A nanobody against a staphylococcal heavy-metal-associated domain

A glutamate projects from a helix of the target, a heavy-metal-associated domain-containing protein from Staphylococcus, with an asparagine and a tyrosine on either side and hydrophobic strand residues nearby. This surface is the site of the nanobody examined here. All structures and effects on binding are computed estimates, not measurements.

Target sequence: METKVIFVAGLNTAKQAEALTKDLLNIIGVHQVHVDSHNSSIQVTFTTPANLNNIEKEIYDRGYTIIF

Starting nanobody: ELQLVESGGGLVQAGGSLTVSCAASGRTVSDFAMGWSRQAPGKERELVAGINGLDETYYADSVKGRFTISRDNAKNTLYLQMNSLKPEDTAMYYCAAGESRWRAPGLLEAYDYWGQGTQVTVSG

A model of the two together, with the target as the first chain:
């Protein structure tokens, strides 16, 4: 089980944080999501089959820029 | 497990050209944001160029117009073509990979895996 923090551009509102939390929790293998719209960060806890490529793809598809 | 092995470094005269290569194994370069950094003696590591899985590119201002990053997915290899080389380009050049292909290519913090480096020395 891994926990990673992902920093993004464009994440500024509580509505975005709520929507993103729901979308990421739908990914098979994602167990916890904490989105901080003040710091523009996304903390995810996951196991296989989830990985940073498929998690970050979902973030990218919603129009956010992945910084690291 | 991802392994990155750089090659192609050497001694070149100022104004000359050189291509360095990074052979990847264990995993596919198209799954990563890929990059090149360099470090000269007594200086901090500098990200020189990056390319992500979307073919978005980054170049440091010091190398724009002279260096070109490219990726060959069939050969699982990253390249840096260096033209119009200057003595200040002398450094150890490191291949880098960030765990996700979706990352913006222009920040050192995005890169998680590093090769051993290949020395480029520009004389003259």
């Amino acid at each position: 089980m891994e926990t990673k923090v992902i920093f993004v551009a464009g994440l500024n509102t509580a509505k975005q944080a709520e929507a993103l939390t729901k979308d990421l929790l739908n990914i098979i293998g994602v167990h916890q999501v904490h989105v901080d719209s003040h710091n523009s960060s996304i903390q995810v806890t996951f196991t296989t089959p989830a990985n940073l490529n498929n998690i970050e793809k979902e973030i990218y598809d919603r129009g956010y820029t992945i910084i690291f | 497990e991802l392994q990155l092995v750089e090659s192609g470094g050497g001694l070149v005269q100022a104004g000359g050209s050189l291509t360095v290569s990074c052979a990847a194994s264990g995993r596919t370069v198209s799954d990563f944001a890929m990059g090149w950094s360099r470090q000269a003696p007594g200086k901090e590591r500098e990200l020189v160029a990056g390319i992500n899985g979307l073919d978005e590119t980054y170049y440091a201002d010091s190398v724009k117009g002279r260096f070109t990053i490219s990726r060959d997915n069939a050969k699982n290899t990253l390249y840096l073509q260096m033209n119009s080389l200057k003595p200040e380009d002398t450094a150890m050049y490191y291949c880098a990979a960030g765990e996700s292909r979706w990352r913006a290519p222009g920040l050192l913090e995005a890169y998680d895996y590093w090769g051993q480096g290949t020395q480029v020395t520009v004389s003259g």

Residues are numbered sequentially along each chain, not by an antibody scheme. In the starting model, CDR3 supplies most of the interface. Binder Ser100, Trp102 and Arg103 surround target Glu56, binder backbone groups hydrogen-bond to target Asn53, and Leu54 of CDR2 rests against target Tyr60.

The first mutant, p.Leu107His, is predicted to help binding greatly. In CDR3, the leucine only grazes target Ile67 and Phe68, whereas the histidine settles against Ile67. A closer fit to this strand probably explains the gain, and the replacement is carried forward.

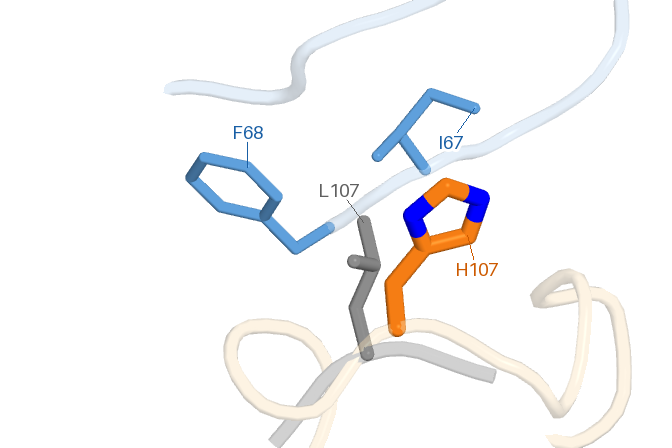
Close-up of p.Leu107His, with the old side chain gray, the new one orange, and target Ile67 and Phe68 blue. Here and below, any dashes link polar atoms that lie close in one sampled model; the text counts only contacts that most of the models share.

The modelled interaction of p.Ser100Thr keeps about the strength of the best design so far. Threonine preserves the hydrogen bond to target Glu56 and adds contact with target Leu52. However, binder Glu99 leaves Leu52, and the backbones of binder Asp31 and Glu99 lose their bonds to target Asn53. These changes may cancel, and serine stays.

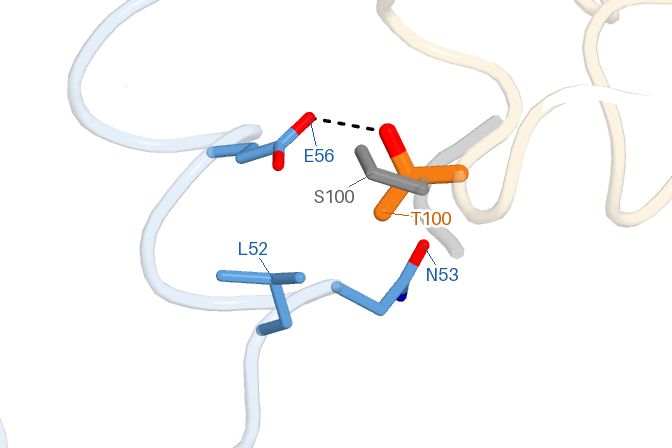
Close-up of p.Ser100Thr with target Leu52, Asn53 and Glu56.

If p.Arg101Asn is introduced, the predicted result is severe impairment. This CDR3 position keeps its backbone hydrogen bond to target Asn53 but no longer lies against that residue, and the bonds from binder Asp31 and Glu99 to Asn53 disappear. Arginine, which is retained, may help organize the surrounding backbone.

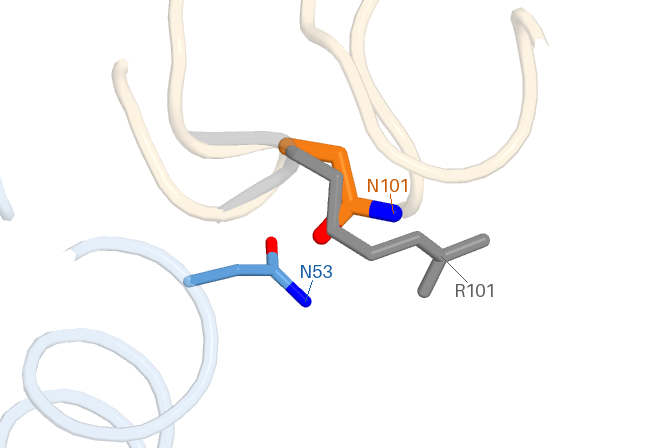
Close-up of p.Arg101Asn with target Asn53.

Mutant p.Arg103Thr behaves in the model as a much weaker binder. Arginine forms a salt bridge with target Glu56 and lies along target Ile66 and Phe68. Threonine has neither the charge nor the reach, a plausible cause, although the mutant cannot be placed reliably on the target.

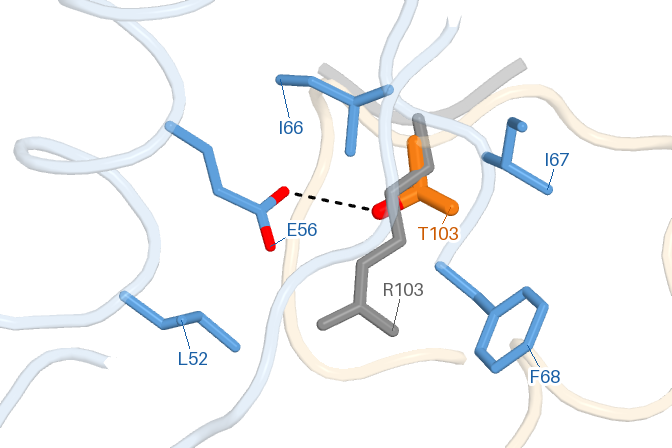
Close-up of p.Arg103Thr with target Glu56, Ile66 and Phe68.

What p.Leu54Trp does is sharply reduce predicted binding. The leucine in CDR2 sits against target Tyr60, while tryptophan leaves the arrangement of the complex uncertain. The large, rigid indole may be hard to accommodate there, and it is not adopted.

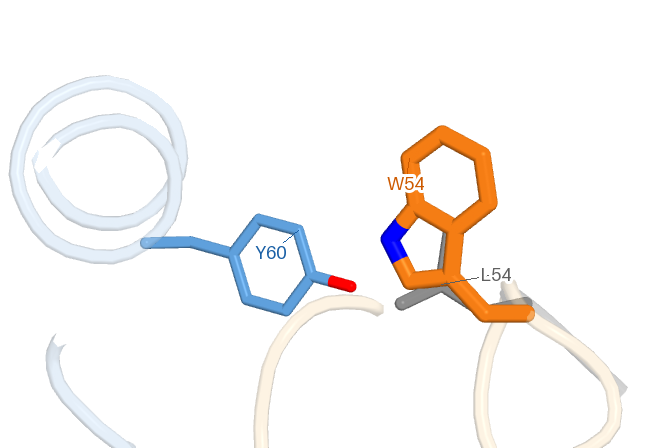
Close-up of p.Leu54Trp with target Tyr60.

Consider next p.Arg103Met, which is predicted to hurt binding badly. Methionine could in principle imitate arginine's aliphatic stem against target Ile66 and Phe68, but it cannot form the salt bridge to target Glu56. No dependable complex emerges, suggesting that a long nonpolar chain is not enough.

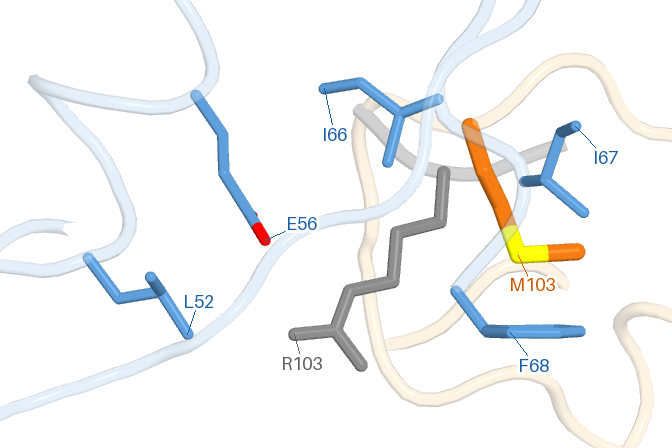
Close-up of p.Arg103Met with target Glu56, Ile66 and Phe68.

The computed interaction of p.Asp112Thr gains strength over the best design so far. Neither residue at this CDR3 position touches the target consistently. Elsewhere, binder Glu99 gains a salt bridge with target Lys4 and gives up its backbone bond to target Asn53. The benefit seems indirect, perhaps because removing a negative charge lets Glu99 reorient. Thr112 is carried forward.

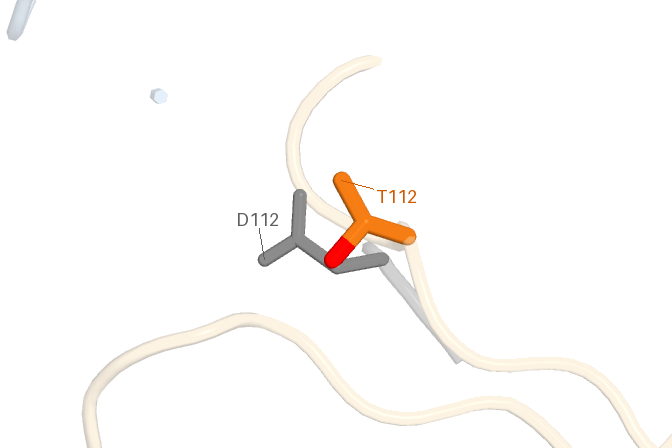
Close-up of p.Asp112Thr, with no target residue near enough to be drawn.

If p.Glu99Asn is introduced, binding is expected to suffer greatly. Asparagine maintains contact with target Leu52 but lacks the salt bridge to target Lys4, and neighboring binder Ser100 loses its own contact with Leu52. The charge pair therefore appears valuable, and glutamate stays.

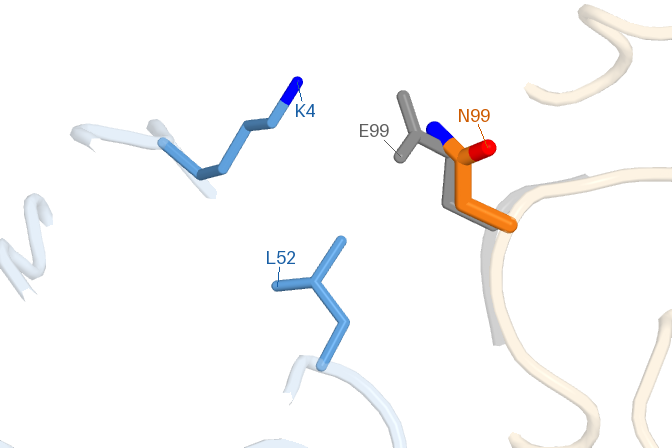
Close-up of p.Glu99Asn with target Lys4 and Leu52.

Mutant p.Leu54Met behaves as an improved binder in the prediction. Both side chains lie against target Tyr60, but with methionine the binder's own Glu56, also in CDR2, gains a hydrogen bond to that tyrosine. A flexible, unbranched chain may follow the ring more comfortably. Met54 joins His107 and Thr112 in the best design so far.

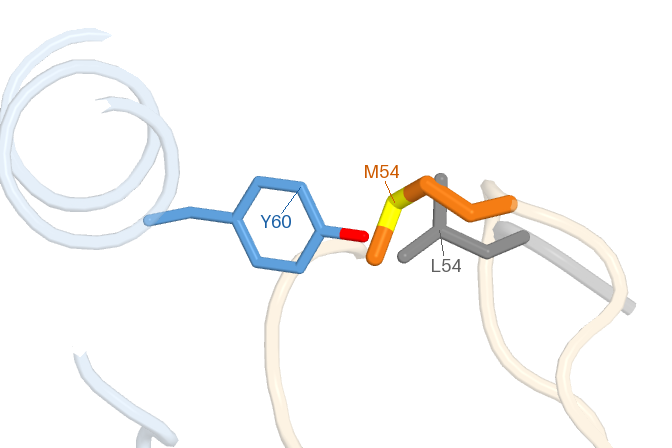
Close-up of p.Leu54Met with target Tyr60.

The effect of p.Trp102Tyr is to leave predicted binding about as it was. Tyrosine covers the same helical stretch of the target, Asn53, Glu56, Lys57 and Tyr60, without tryptophan's hydrogen bond to the Asn53 backbone. Aromatic coverage apparently matters more than that bond. Tryptophan is kept.

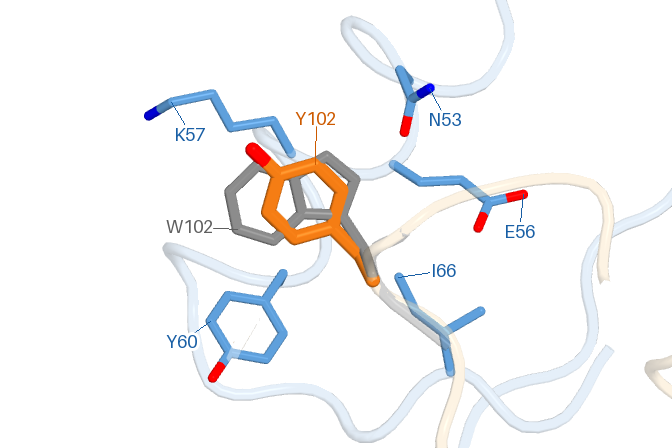
Close-up of p.Trp102Tyr with target Asn53, Glu56, Lys57 and Tyr60.

The next replacement, p.Ala110Phe, is predicted to hurt binding severely. Both residues touch target Phe68 from CDR3, but with phenylalanine, binder Arg103 loses contact with Phe68. Binder Ser100 also stops resting against target Glu56, and binder Glu56 loses its bond to target Tyr60. The ring probably crowds the loop, and alanine stays.

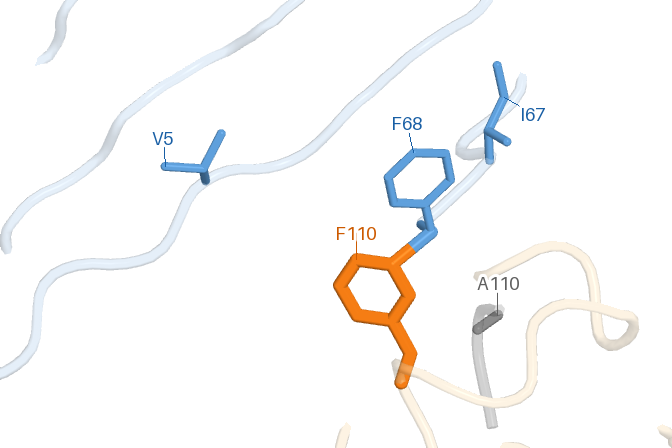
Close-up of p.Ala110Phe with target Val5, Ile67 and Phe68.

The modelled interaction of p.Glu56Asp roughly matches that of the best design so far. The shorter binder side chain loses the hydrogen bond to target Tyr60 and finds no lasting partner on the target, while binder Arg101 eases away from target Asn53. Glutamate is kept, but its bond seems dispensable and is unlikely to explain the benefit of Met54 alone.

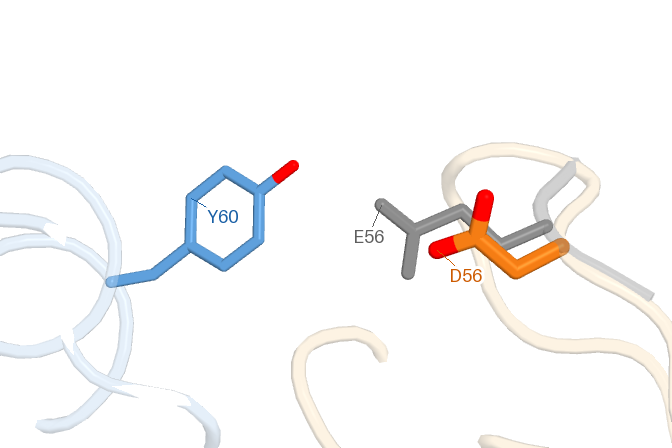
Close-up of binder replacement p.Glu56Asp with target Tyr60.

If p.Met54Tyr is introduced, the predicted verdict is impairment. The new ring still meets target Tyr60, although the hydrogen bond from binder Glu56 is lost. Since p.Glu56Asp tolerates that loss, a poorer fit of aromatic bulk is the likelier cause, consistent with tryptophan at this position. Methionine stays.

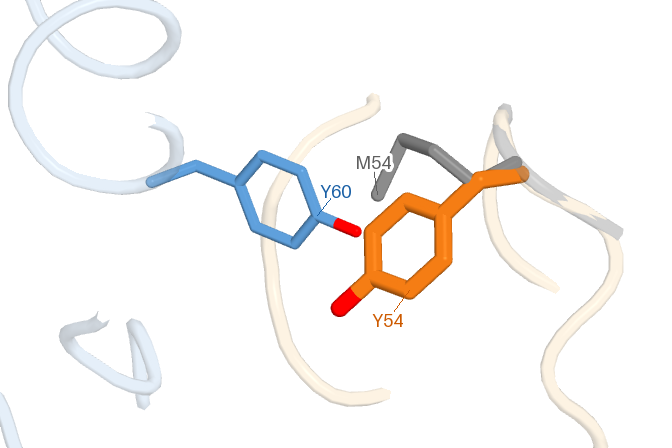
Close-up of p.Met54Tyr with target Tyr60.

Mutant p.Asp31Glu behaves in the model much like the best design so far. This CDR1 residue bonds to target Asn53 through its backbone both before and after, which would explain why a longer acidic side chain matters little. Aspartate is retained.

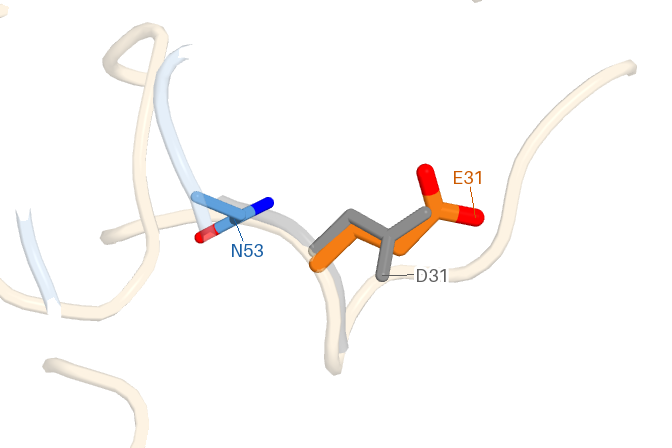
Close-up of p.Asp31Glu with target Asn53.

What p.Ser100Tyr does is greatly reduce expected binding. Serine at this stage hydrogen-bonds to target Asn53 and Glu56, whereas the tyrosine mutant has no trustworthy bound arrangement. Given that threonine is tolerated, the position probably has room only for a small side chain.

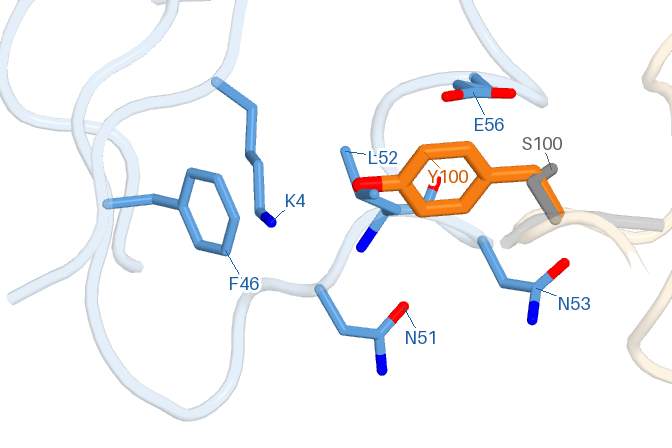
Close-up of p.Ser100Tyr laid onto the earlier design's pose, with target Leu52, Asn53 and Glu56.

Consider p.Ala110Trp, which is predicted to hurt binding greatly. The indole reaches target Ile67 as well as Phe68, but binder Ser100 no longer nestles against target Glu56, and binder Glu56 releases target Tyr60. As with phenylalanine, added bulk seems to disturb the fit elsewhere.

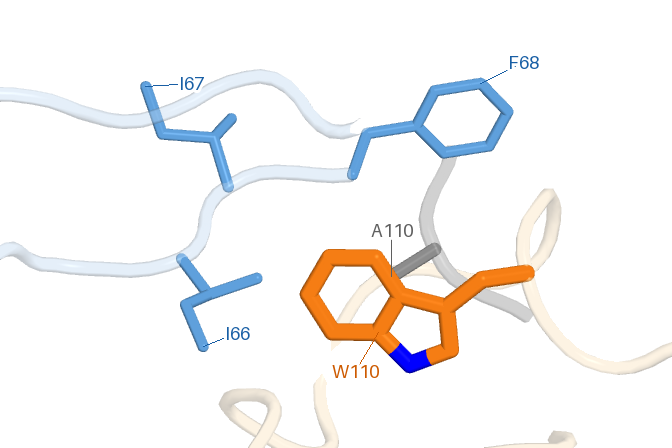
Close-up of p.Ala110Trp with target Ile66, Ile67 and Phe68.

The computed interaction of p.Arg103Ile loses much strength against the best design so far. Isoleucine forfeits the salt bridge to target Glu56 and merely brushes target Ile66 and Ile67. Binder Trp102 gains a hydrogen bond to target Asn53, but binder Asp31 and Arg101 lose theirs, and Ser100 loosens against target Glu56. Together with threonine and methionine, this points to a need for arginine's charge and reach.

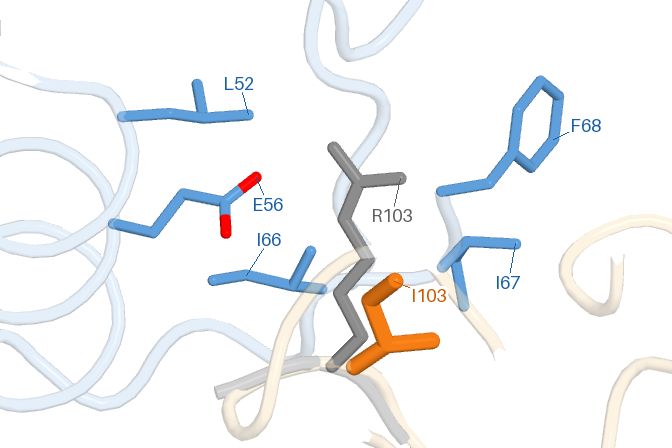
Close-up of p.Arg103Ile with target Glu56, Ile66, Ile67 and Phe68.

If p.Ala104Val is introduced, essentially no change in binding is predicted. The main chains of this CDR3 residue and target Ile66 remain hydrogen-bonded. Valine adds contact with target Ile67, while binder Glu56 loses its bond to target Tyr60. Backbone pairing appears to be this position's chief role, and alanine stays.

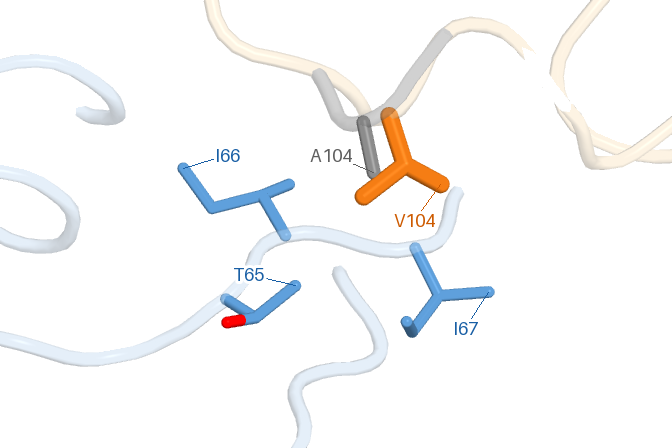
Close-up of p.Ala104Val with target Thr65, Ile66 and Ile67.

Mutant p.Arg101Gly behaves as a severely compromised binder in the prediction. Glycine scarcely meets target Asn53, where arginine provides both close contact and a backbone hydrogen bond. Binder Asp31 also loses its bond to Asn53, and Ser100 its snug fit against target Glu56. As the asparagine mutant suggests, arginine may support the shape of the loop, and it is kept.

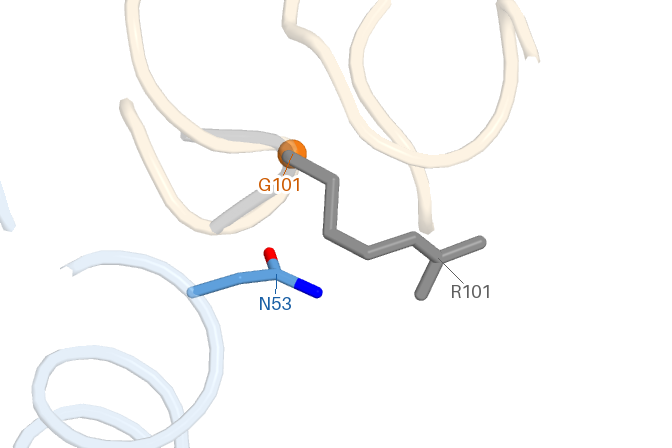
Close-up of p.Arg101Gly with target Asn53.

The best design overall combines p.Leu54Met, p.Leu107His and p.Asp112Thr. It is predicted to bind far better than the starting nanobody, and its interface is modelled with confidence.

Final nanobody: ELQLVESGGGLVQAGGSLTVSCAASGRTVSDFAMGWSRQAPGKERELVAGINGMDETYYADSVKGRFTISRDNAKNTLYLQMNSLKPEDTAMYYCAAGESRWRAPGHLEAYTYWGQGTQVTVSG

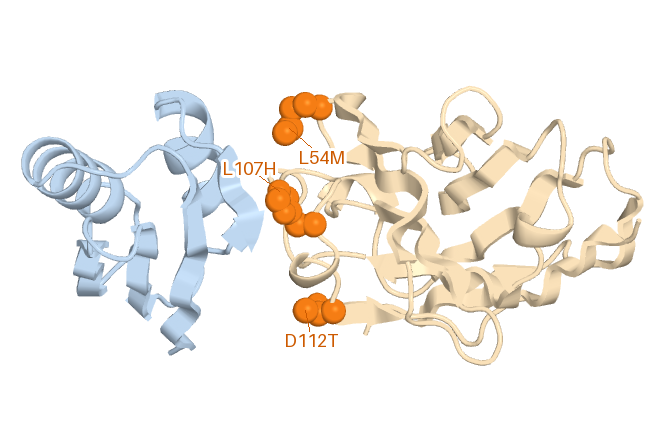
The whole final complex, with the target pale blue, the binder pale orange, and side chains that differ from the start as orange spheres.

Against this target, the predictions favor a CDR3 that spans helix and strand with complementary charges: binder Arg103 for target Glu56, and binder Glu99 for target Lys4. Along the helix, they favor a small hydroxyl-bearing residue at binder position 100, arginine at 101 and an aromatic ring at 102, with the backbones of 31 and 101 bonded to target Asn53. Along the strand, they favor backbone pairing from position 104, histidine at 107 against target Ile67, and a small residue at 110 beside target Phe68. Flexible methionine at binder position 54 suits target Tyr60, and threonine is preferred to aspartate at 112, away from direct contact. The changes to avoid, on these predictions, are uncharged replacements at binder positions 99, 101 and 103, and aromatic bulk at 54, 100 and 110.